# Designing a minibinder against a protein-tyrosine-phosphatase

The target is a protein-tyrosine-phosphatase from Verrucomicrobiota.

Target sequence: MHIVFVCWGNICRSPAAEATFKKLLNDRELQGKITCDSAGTISQHHGNPPDSRMQKAARNRNIQTSGTARMVTDHDFENADFLITMDHFNFSELSRLAPNEGAKKKILTFCDYVSTSDVEVPDPYYGGGTGFEKVLDLLEDGCTRLLEELQKKLK

Starting binder sequence: QFLEQLRYIRRNYLRQLYESYLERLMYSIDFAIQDLEEAGELTEEAVEEAIEETQEEVFRQFLDAYEDYEEYRRRRRRRRR

This is the structural model for those sequences.
Amino acid sequence: MHIVFVCWGNICRSPAAEATFKKLLNDRELQGKITCDSAGTISQHHGNPPDSRMQKAARNRNIQTSGTARMVTDHDFENADFLITMDHFNFSELSRLAPNEGAKKKILTFCDYVSTSDVEVPDPYYGGGTGFEKVLDLLEDGCTRLLEELQKKLK
Amino acid sequence: QFLEQLRYIRRNYLRQLYESYLERLMYSIDFAIQDLEEAGELTEEAVEEAIEETQEEVFRQFLDAYEDYEEYRRRRRRRRR
């Protein structure tokens, strides 16, 4: 099973989601059954590492971000079982990039899996340090419930 | 009291969407200005035009995203029934 987390630039939210989910997979010894990656809806940051402020906040929680920014591709739609978006812009943009209706059905929203009333993972780029912490709080909460739902589908 | 809870939920939802819109708008304006600066075209007239064009584009993106997301939410609620 393969999952792709998708935000706008692929430097803050989606790399953090990937890293958070990978830590959870490893902790539960599921890294051989479920894999994940991240991508963006734009290519402007292609090749750039995750935002250094996001990296620092994640490290303080023992979450290691990795990789470089890239735009989502048709191969992602073919290879992934689900593509998981961070906000309503990401959802709309990714839906419009999908090559067909079958691919659109793979698109999910991350906050469907959080326990709070949040409907979006906010973009922390202009937020202060608390913006990155808010994102990580949502990601840790939602990744746990997401994994539980994905495990049901493996059976 | 029930109606007040429904109004709160709707306001909280719309507030989150507007916050996301504002964040994207600020980011997009900064990018447009940076592009002008890198091109050596940073004038008061070019900045005003870039801001206006960016505001129109981001607002259109917001309207599209709102409609697409509302349709998704309606489909999810029907499937849960």

All structures and binding outcomes here come from computation rather than measurement.

## Step 1

Q: What happens when the starting binder takes two swaps, L to V at position 17 and D to N at position 68?

A: It is predicted to bind worse, so both are dropped. The binder's V17 still rests against target H88, and N68 keeps the hydrogen bond to target S92. The neutral amide, however, cannot form aspartate's salt bridge with target R96. That is a plausible cause, though the swaps are not tested separately.

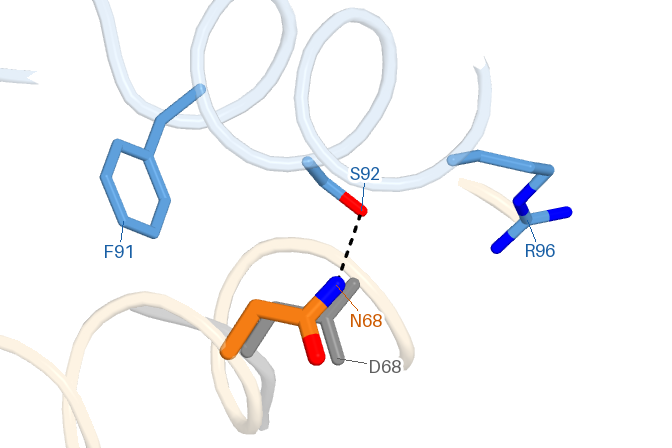
D to N at position 68, with the old side chain gray, the new one orange, and target F91, S92 and R96 blue. Throughout, dashed lines are the polar contacts of just the one model drawn; only those that persist from model to model count as bonds in the text.

## Step 2

Q: How does the design respond to Y to R at position 27, in its second helix?

A: It ranks higher and becomes the best design so far. Like tyrosine, the arginine lies against target W8, Y125 and Y126 and hydrogen-bonds to target H45. It also adds a salt bridge with target D123. The gain probably comes from supplying a complementary charge while preserving the existing contacts.

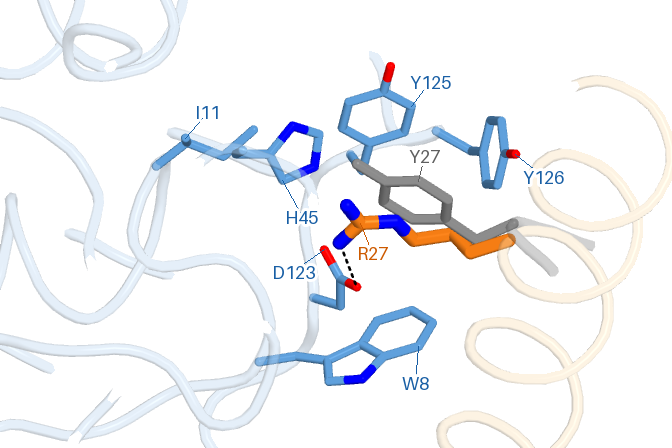
Y to R at position 27, among target W8, H45, D123, Y125 and Y126.

## Step 3

Q: With R27 in place, what does D to E at position 64 do?

A: The swap is predicted to be neutral and is not kept. In the binder's third helix, the longer glutamate still touches target R96 but no longer forms a salt bridge with it. This particular charge pair seems to contribute little.

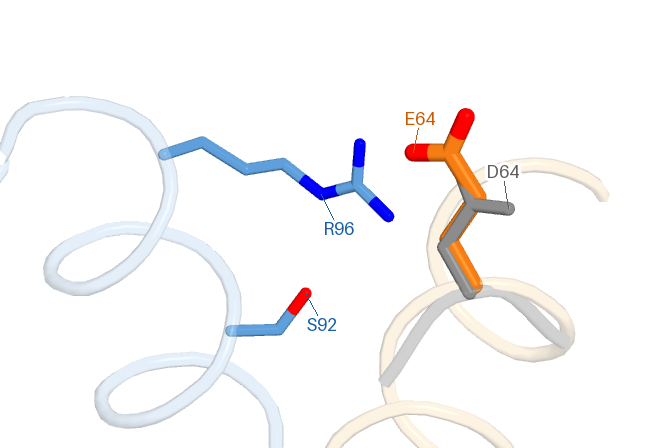
D to E at position 64, near target S92 and R96.

## Step 4

Q: What about Q to V at position 61, D to E at position 68 and R to A at position 76, all in the third helix?

A: Together they are predicted to be deleterious, and none is retained. Binder V61 stays against target F89. Binder E68 holds the hydrogen bond to target S92 but loses the salt bridge to R96, so keeping a charge does not guarantee keeping its partner. Alanine at 76 gives up the salt bridge to target D112. The cost cannot be assigned to any one swap.

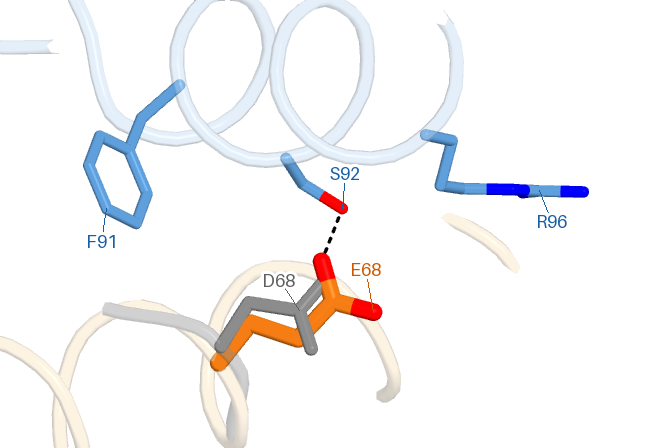
D to E at position 68, beside target F91, S92 and R96.

## Step 5

Q: How does the binder fare with Y to Q at position 13, R to A at position 27 and Q to F at position 61?

A: It is predicted to bind far more weakly, and the swaps are discarded. Binder Q13, in a loop, still meets target V119, while F61 spreads across target F89, S92 and E93. Alanine at 27 touches target W8 and Y126 but loses Y125, the H45 hydrogen bond and the D123 salt bridge. Removing the arginine is the likeliest cause, although the other swaps may contribute.

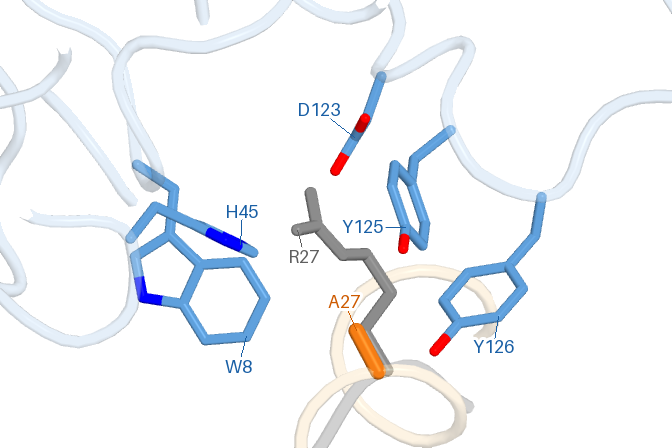
R to A at position 27, with target W8, H45, D123, Y125 and Y126.

## Step 6

Q: What follows from pairing D to Q at position 35 with D to E at position 64?

A: The pair ranks about level with the best design so far, which stays unchanged. Binder D35 only grazes target Q44, and glutamine finds no lasting partner. This time binder E64 keeps the salt bridge with target R96. Since step 3 gives a similar result without it, that bridge again looks dispensable.

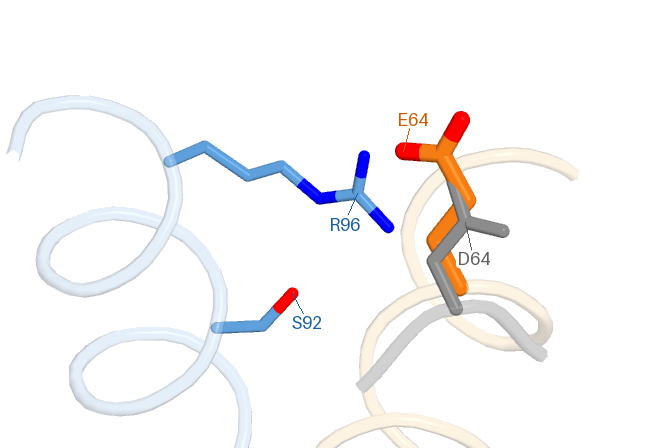
D to E at position 64, shown with target S92 and R96.

## Step 7

Q: What is the effect of V to L at position 58, in the third helix?

A: The design ranks lower, so valine stays. Either side chain makes only glancing contact with target F89, but after the swap binder Q61 loses its own contact with that ring. The larger leucine may disturb the local fit, an effect that even a residue at the edge of an interface can have.

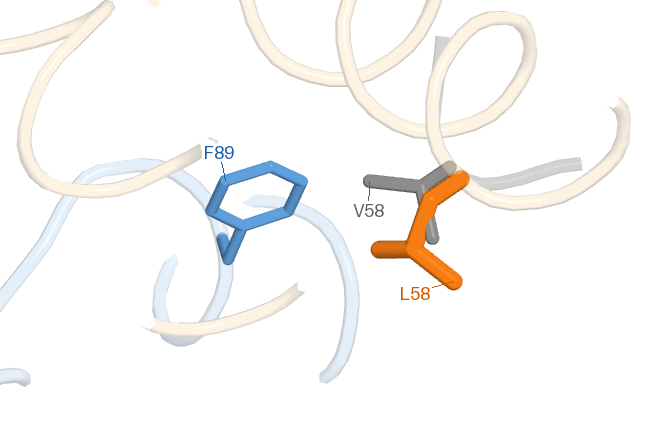
V to L at position 58, near target F89.

## Step 8

Q: How does Q to N at position 34 affect the binder?

A: This swap is predicted to be tolerated, with no clear gain, and is left behind. Neither amide makes a persistent contact with the target from this spot on the second helix, so shortening the side chain presumably changes little.

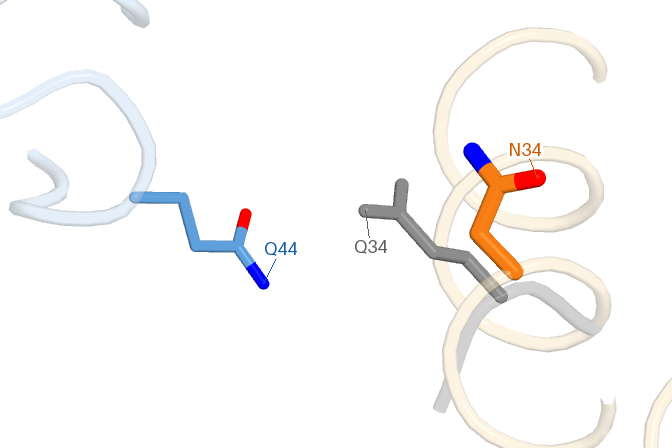
Q to N at position 34, with target Q44.

## Step 9

Q: What happens with R to S at position 24, in the second helix?

A: The binder is predicted to bind far worse, and arginine is retained. Binder R24 lays its long side chain against target W8 and F89 and forms a salt bridge with target E93. Serine has neither the reach nor the charge for this, which probably explains the drop. The variant cannot be placed reliably on the target, so its contacts are unknown.

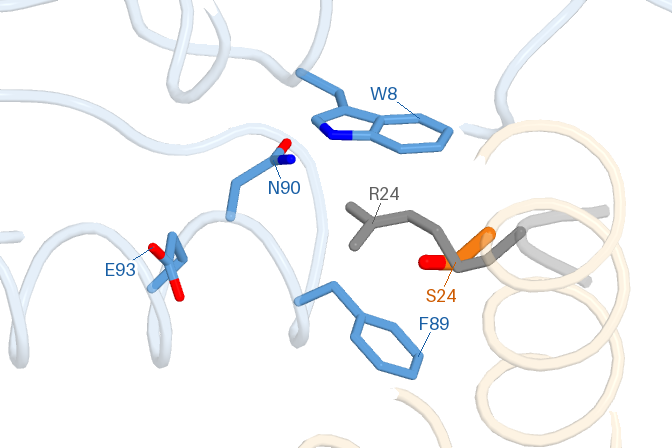
R to S at position 24, with target W8, F89, N90 and E93.

## Step 10

Q: Where does a design with E to S at position 23 and F to L at position 31 rank?

A: It ranks about the same, and neither swap is kept. Serine removes a negative charge from beside target D123, but nearly loses touch with D123 and Y126. Binder F31 spans target W8, I42, Q44 and H45, whereas leucine reaches only W8. Relief of repulsion may offset the lost packing, or both swaps may simply matter little.

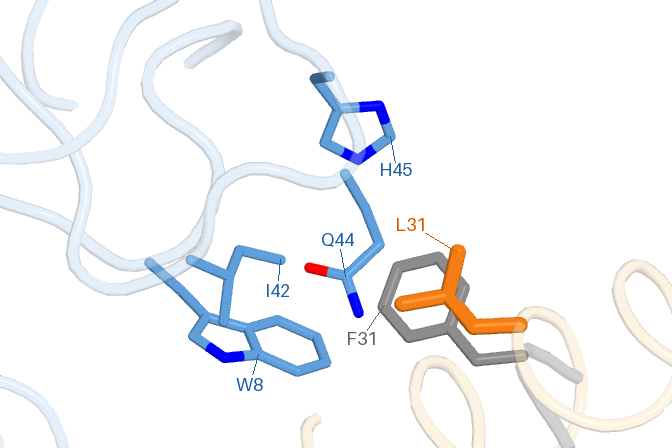
F to L at position 31, with target W8, I42, Q44 and H45.

## Step 11

Q: What does Y to M at position 21 do to the design?

A: It is predicted to bind about as well as before, so tyrosine stays. Both side chains lean on target F89 from the second helix. A flexible hydrophobic chain apparently serves here as well as an aromatic ring.

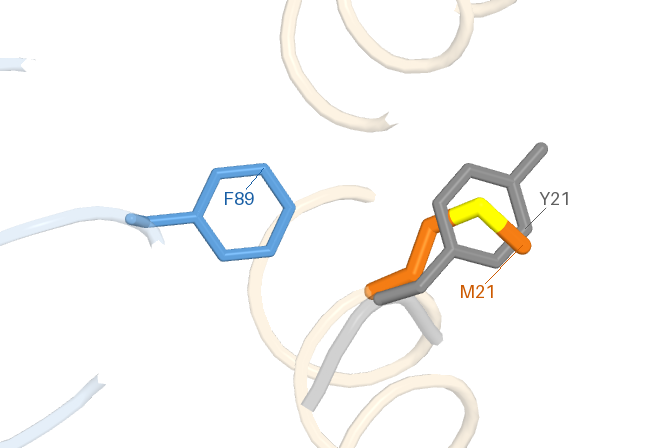
Y to M at position 21, beside target F89.

## Step 12

Q: What comes of E to W at position 23 together with R to E at position 80?

A: The combination is predicted to be highly damaging and is rejected. The binder sits differently on the target, with W23 against target I42, S43 and Q44, where glutamate had met D123 and Y126. Position 80 has no stable contact either way. The bulky tryptophan may not fit the original arrangement, though its effect is not isolated.

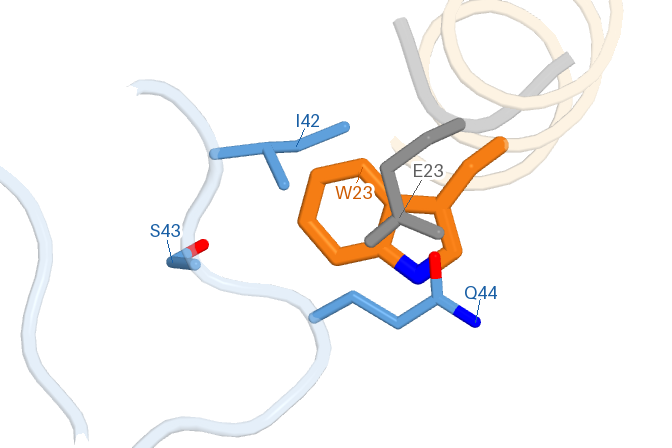
E to W at position 23, with the old binder laid onto the new pose, near target I42, S43 and Q44.

## Step 13

Q: How does M to Y at position 26 turn out?

A: The swap is predicted to be neutral, and methionine remains. From the second helix, either residue sits against target Y126. The tyrosine picks up no new partner, which may be why its ring and hydroxyl bring no advantage.

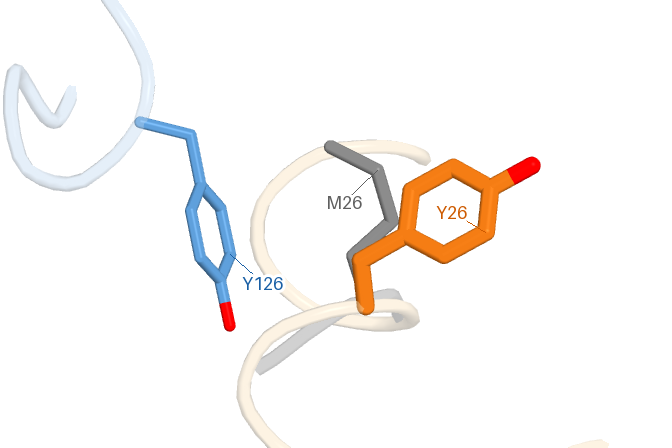
M to Y at position 26, next to target Y126.

## Step 14

Q: What if the binder takes Y to V at position 13 and R to P at position 27?

A: It ranks far lower, and both swaps are dropped. Binder V13 maintains the contact with target V119. Proline, like alanine in step 5, touches target W8 and Y126 but loses H45, D123 and Y125. It also lacks the backbone NH that helps hold a helix together. Position 27 is again the main suspect, although again it does not change alone.

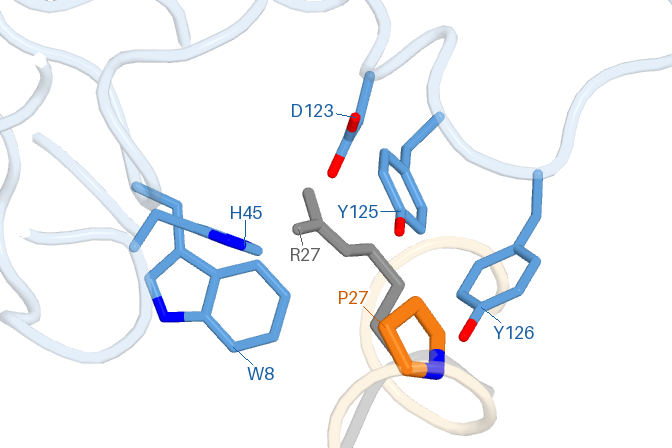
R to P at position 27, among target W8, H45, D123, Y125 and Y126.

## Step 15

Q: What is the result of Y to R at position 72, in the third helix?

A: The design is predicted to bind much more weakly, so tyrosine is kept. Its ring lies against target F91 and T109, and it hydrogen-bonds to target D112. Arginine still meets F91 and hydrogen-bonds to T109, but forms no salt bridge with D112. Binder A65, D68 and Y69 also lose packing, suggesting that the tyrosine helps seat this whole stretch of helix.

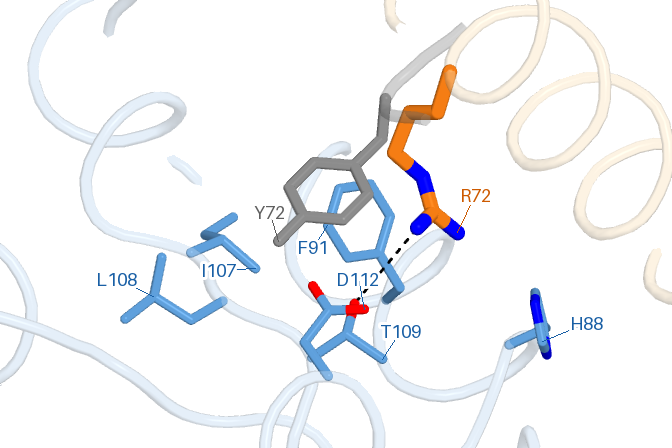
Y to R at position 72, with target H88, F91, L108, T109 and D112.

## Step 16

Q: How does the binder respond to D to H at position 68?

A: The swap is predicted to be deleterious and is set aside. Histidine preserves the hydrogen bond to target S92, but loses the close packing there and the salt bridge with target R96. Asparagine, glutamate and histidine all lose this bridge in designs that rank lower, and this lone swap gives the clearest sign that aspartate suits the site.

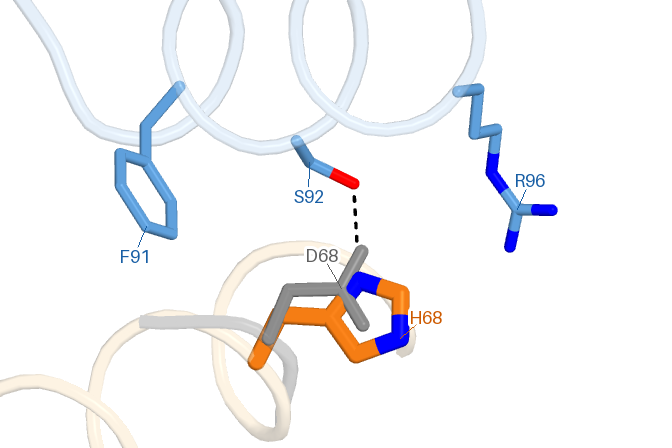
D to H at position 68, near target F91, S92 and R96.

## Step 17

Q: What do E to T at position 23 and R to H at position 80 do together?

A: They are predicted to be advantageous, and both join R27 in the best design so far. Threonine stays against target D123 without glutamate's repelling charge, and binder M26 gains a backbone hydrogen bond with target Y126. Position 80 still has no regular partner. Unlike serine or tryptophan, threonine removes the charge while preserving the D123 contact, a plausible explanation that the paired swaps cannot prove.

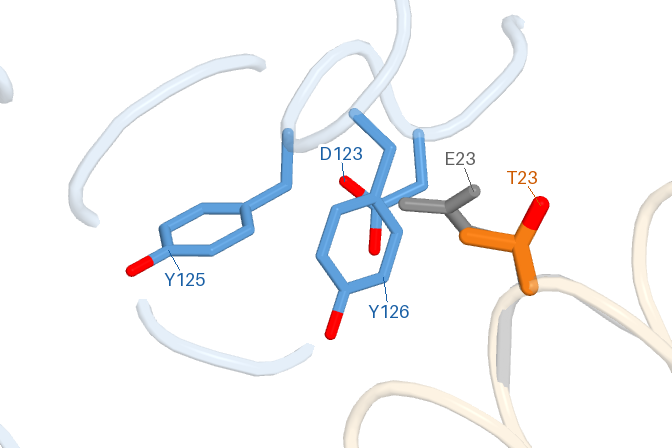
E to T at position 23, beside target D123, Y125 and Y126.

## Step 18

Q: What happens with L to N at position 17, D to F at position 35 and R to H at position 76?

A: The binder is predicted to bind more tightly, and all three swaps are kept. Asparagine trades leucine's packing against target H88 and E120 for a hydrogen bond to E120. Nearby, binder L14 now meets target V119 and binder Q16 hydrogen-bonds to target D118, while hydrogen bonds to target S117 disappear. Binder F35 has no consistent contact, and H76 loses the salt bridge to target D112 and merely brushes L108. A better polar match to the target's acidic loop may be responsible, but no single swap can take the credit.

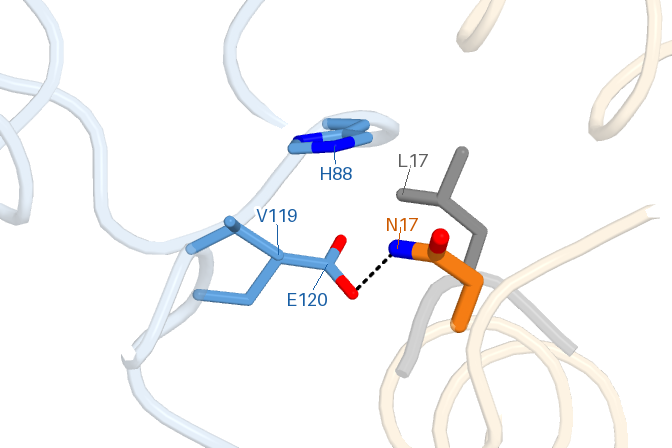
L to N at position 17, with target H88, V119 and E120.

## The resulting design

The best design overall comes from step 18 and ranks far higher than the start. It carries N17, T23, R27, F35, H76 and H80, and its interface is predicted with confidence.

Final binder sequence: QFLEQLRYIRRNYLRQNYESYLTRLMRSIDFAIQFLEEAGELTEEAVEEAIEETQEEVFRQFLDAYEDYEEYRRRHRRRHR

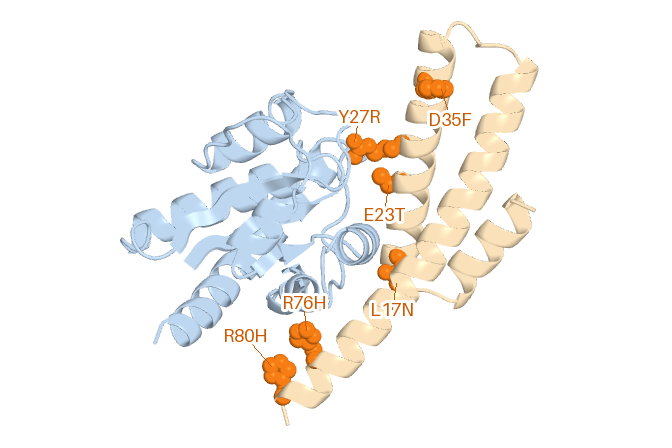
The whole final complex, with the target pale blue, the binder pale orange and the side chains that differ from the start as orange spheres.

## What this target wants from a binder

On the binder's second helix, the predictions favor arginines at positions 24 and 27. Each lies against target aromatic rings while pairing with an acid, E93 for R24 and D123 for R27. On the third helix, they favor aspartate at 68, facing target S92 and R96, and tyrosine at 72, against target F91, T109 and D112.

With less certainty, because the evidence comes from combined swaps, they favor uncharged polar residues beside the target's acidic loop: threonine at binder position 23 and asparagine at 17. Binder positions 21 and 26 accept either methionine or tyrosine against the target's rings, while 34 and 64 tolerate conservative swaps.

The predictions argue against serine at 24, leucine at 58, arginine at 72 and replacements at 68 that lose the bridge to target R96. Designs with alanine or proline at 27, or tryptophan at 23, also rank far lower. Charge appears to help most where the side chain also has the length and shape to fit the surrounding surface.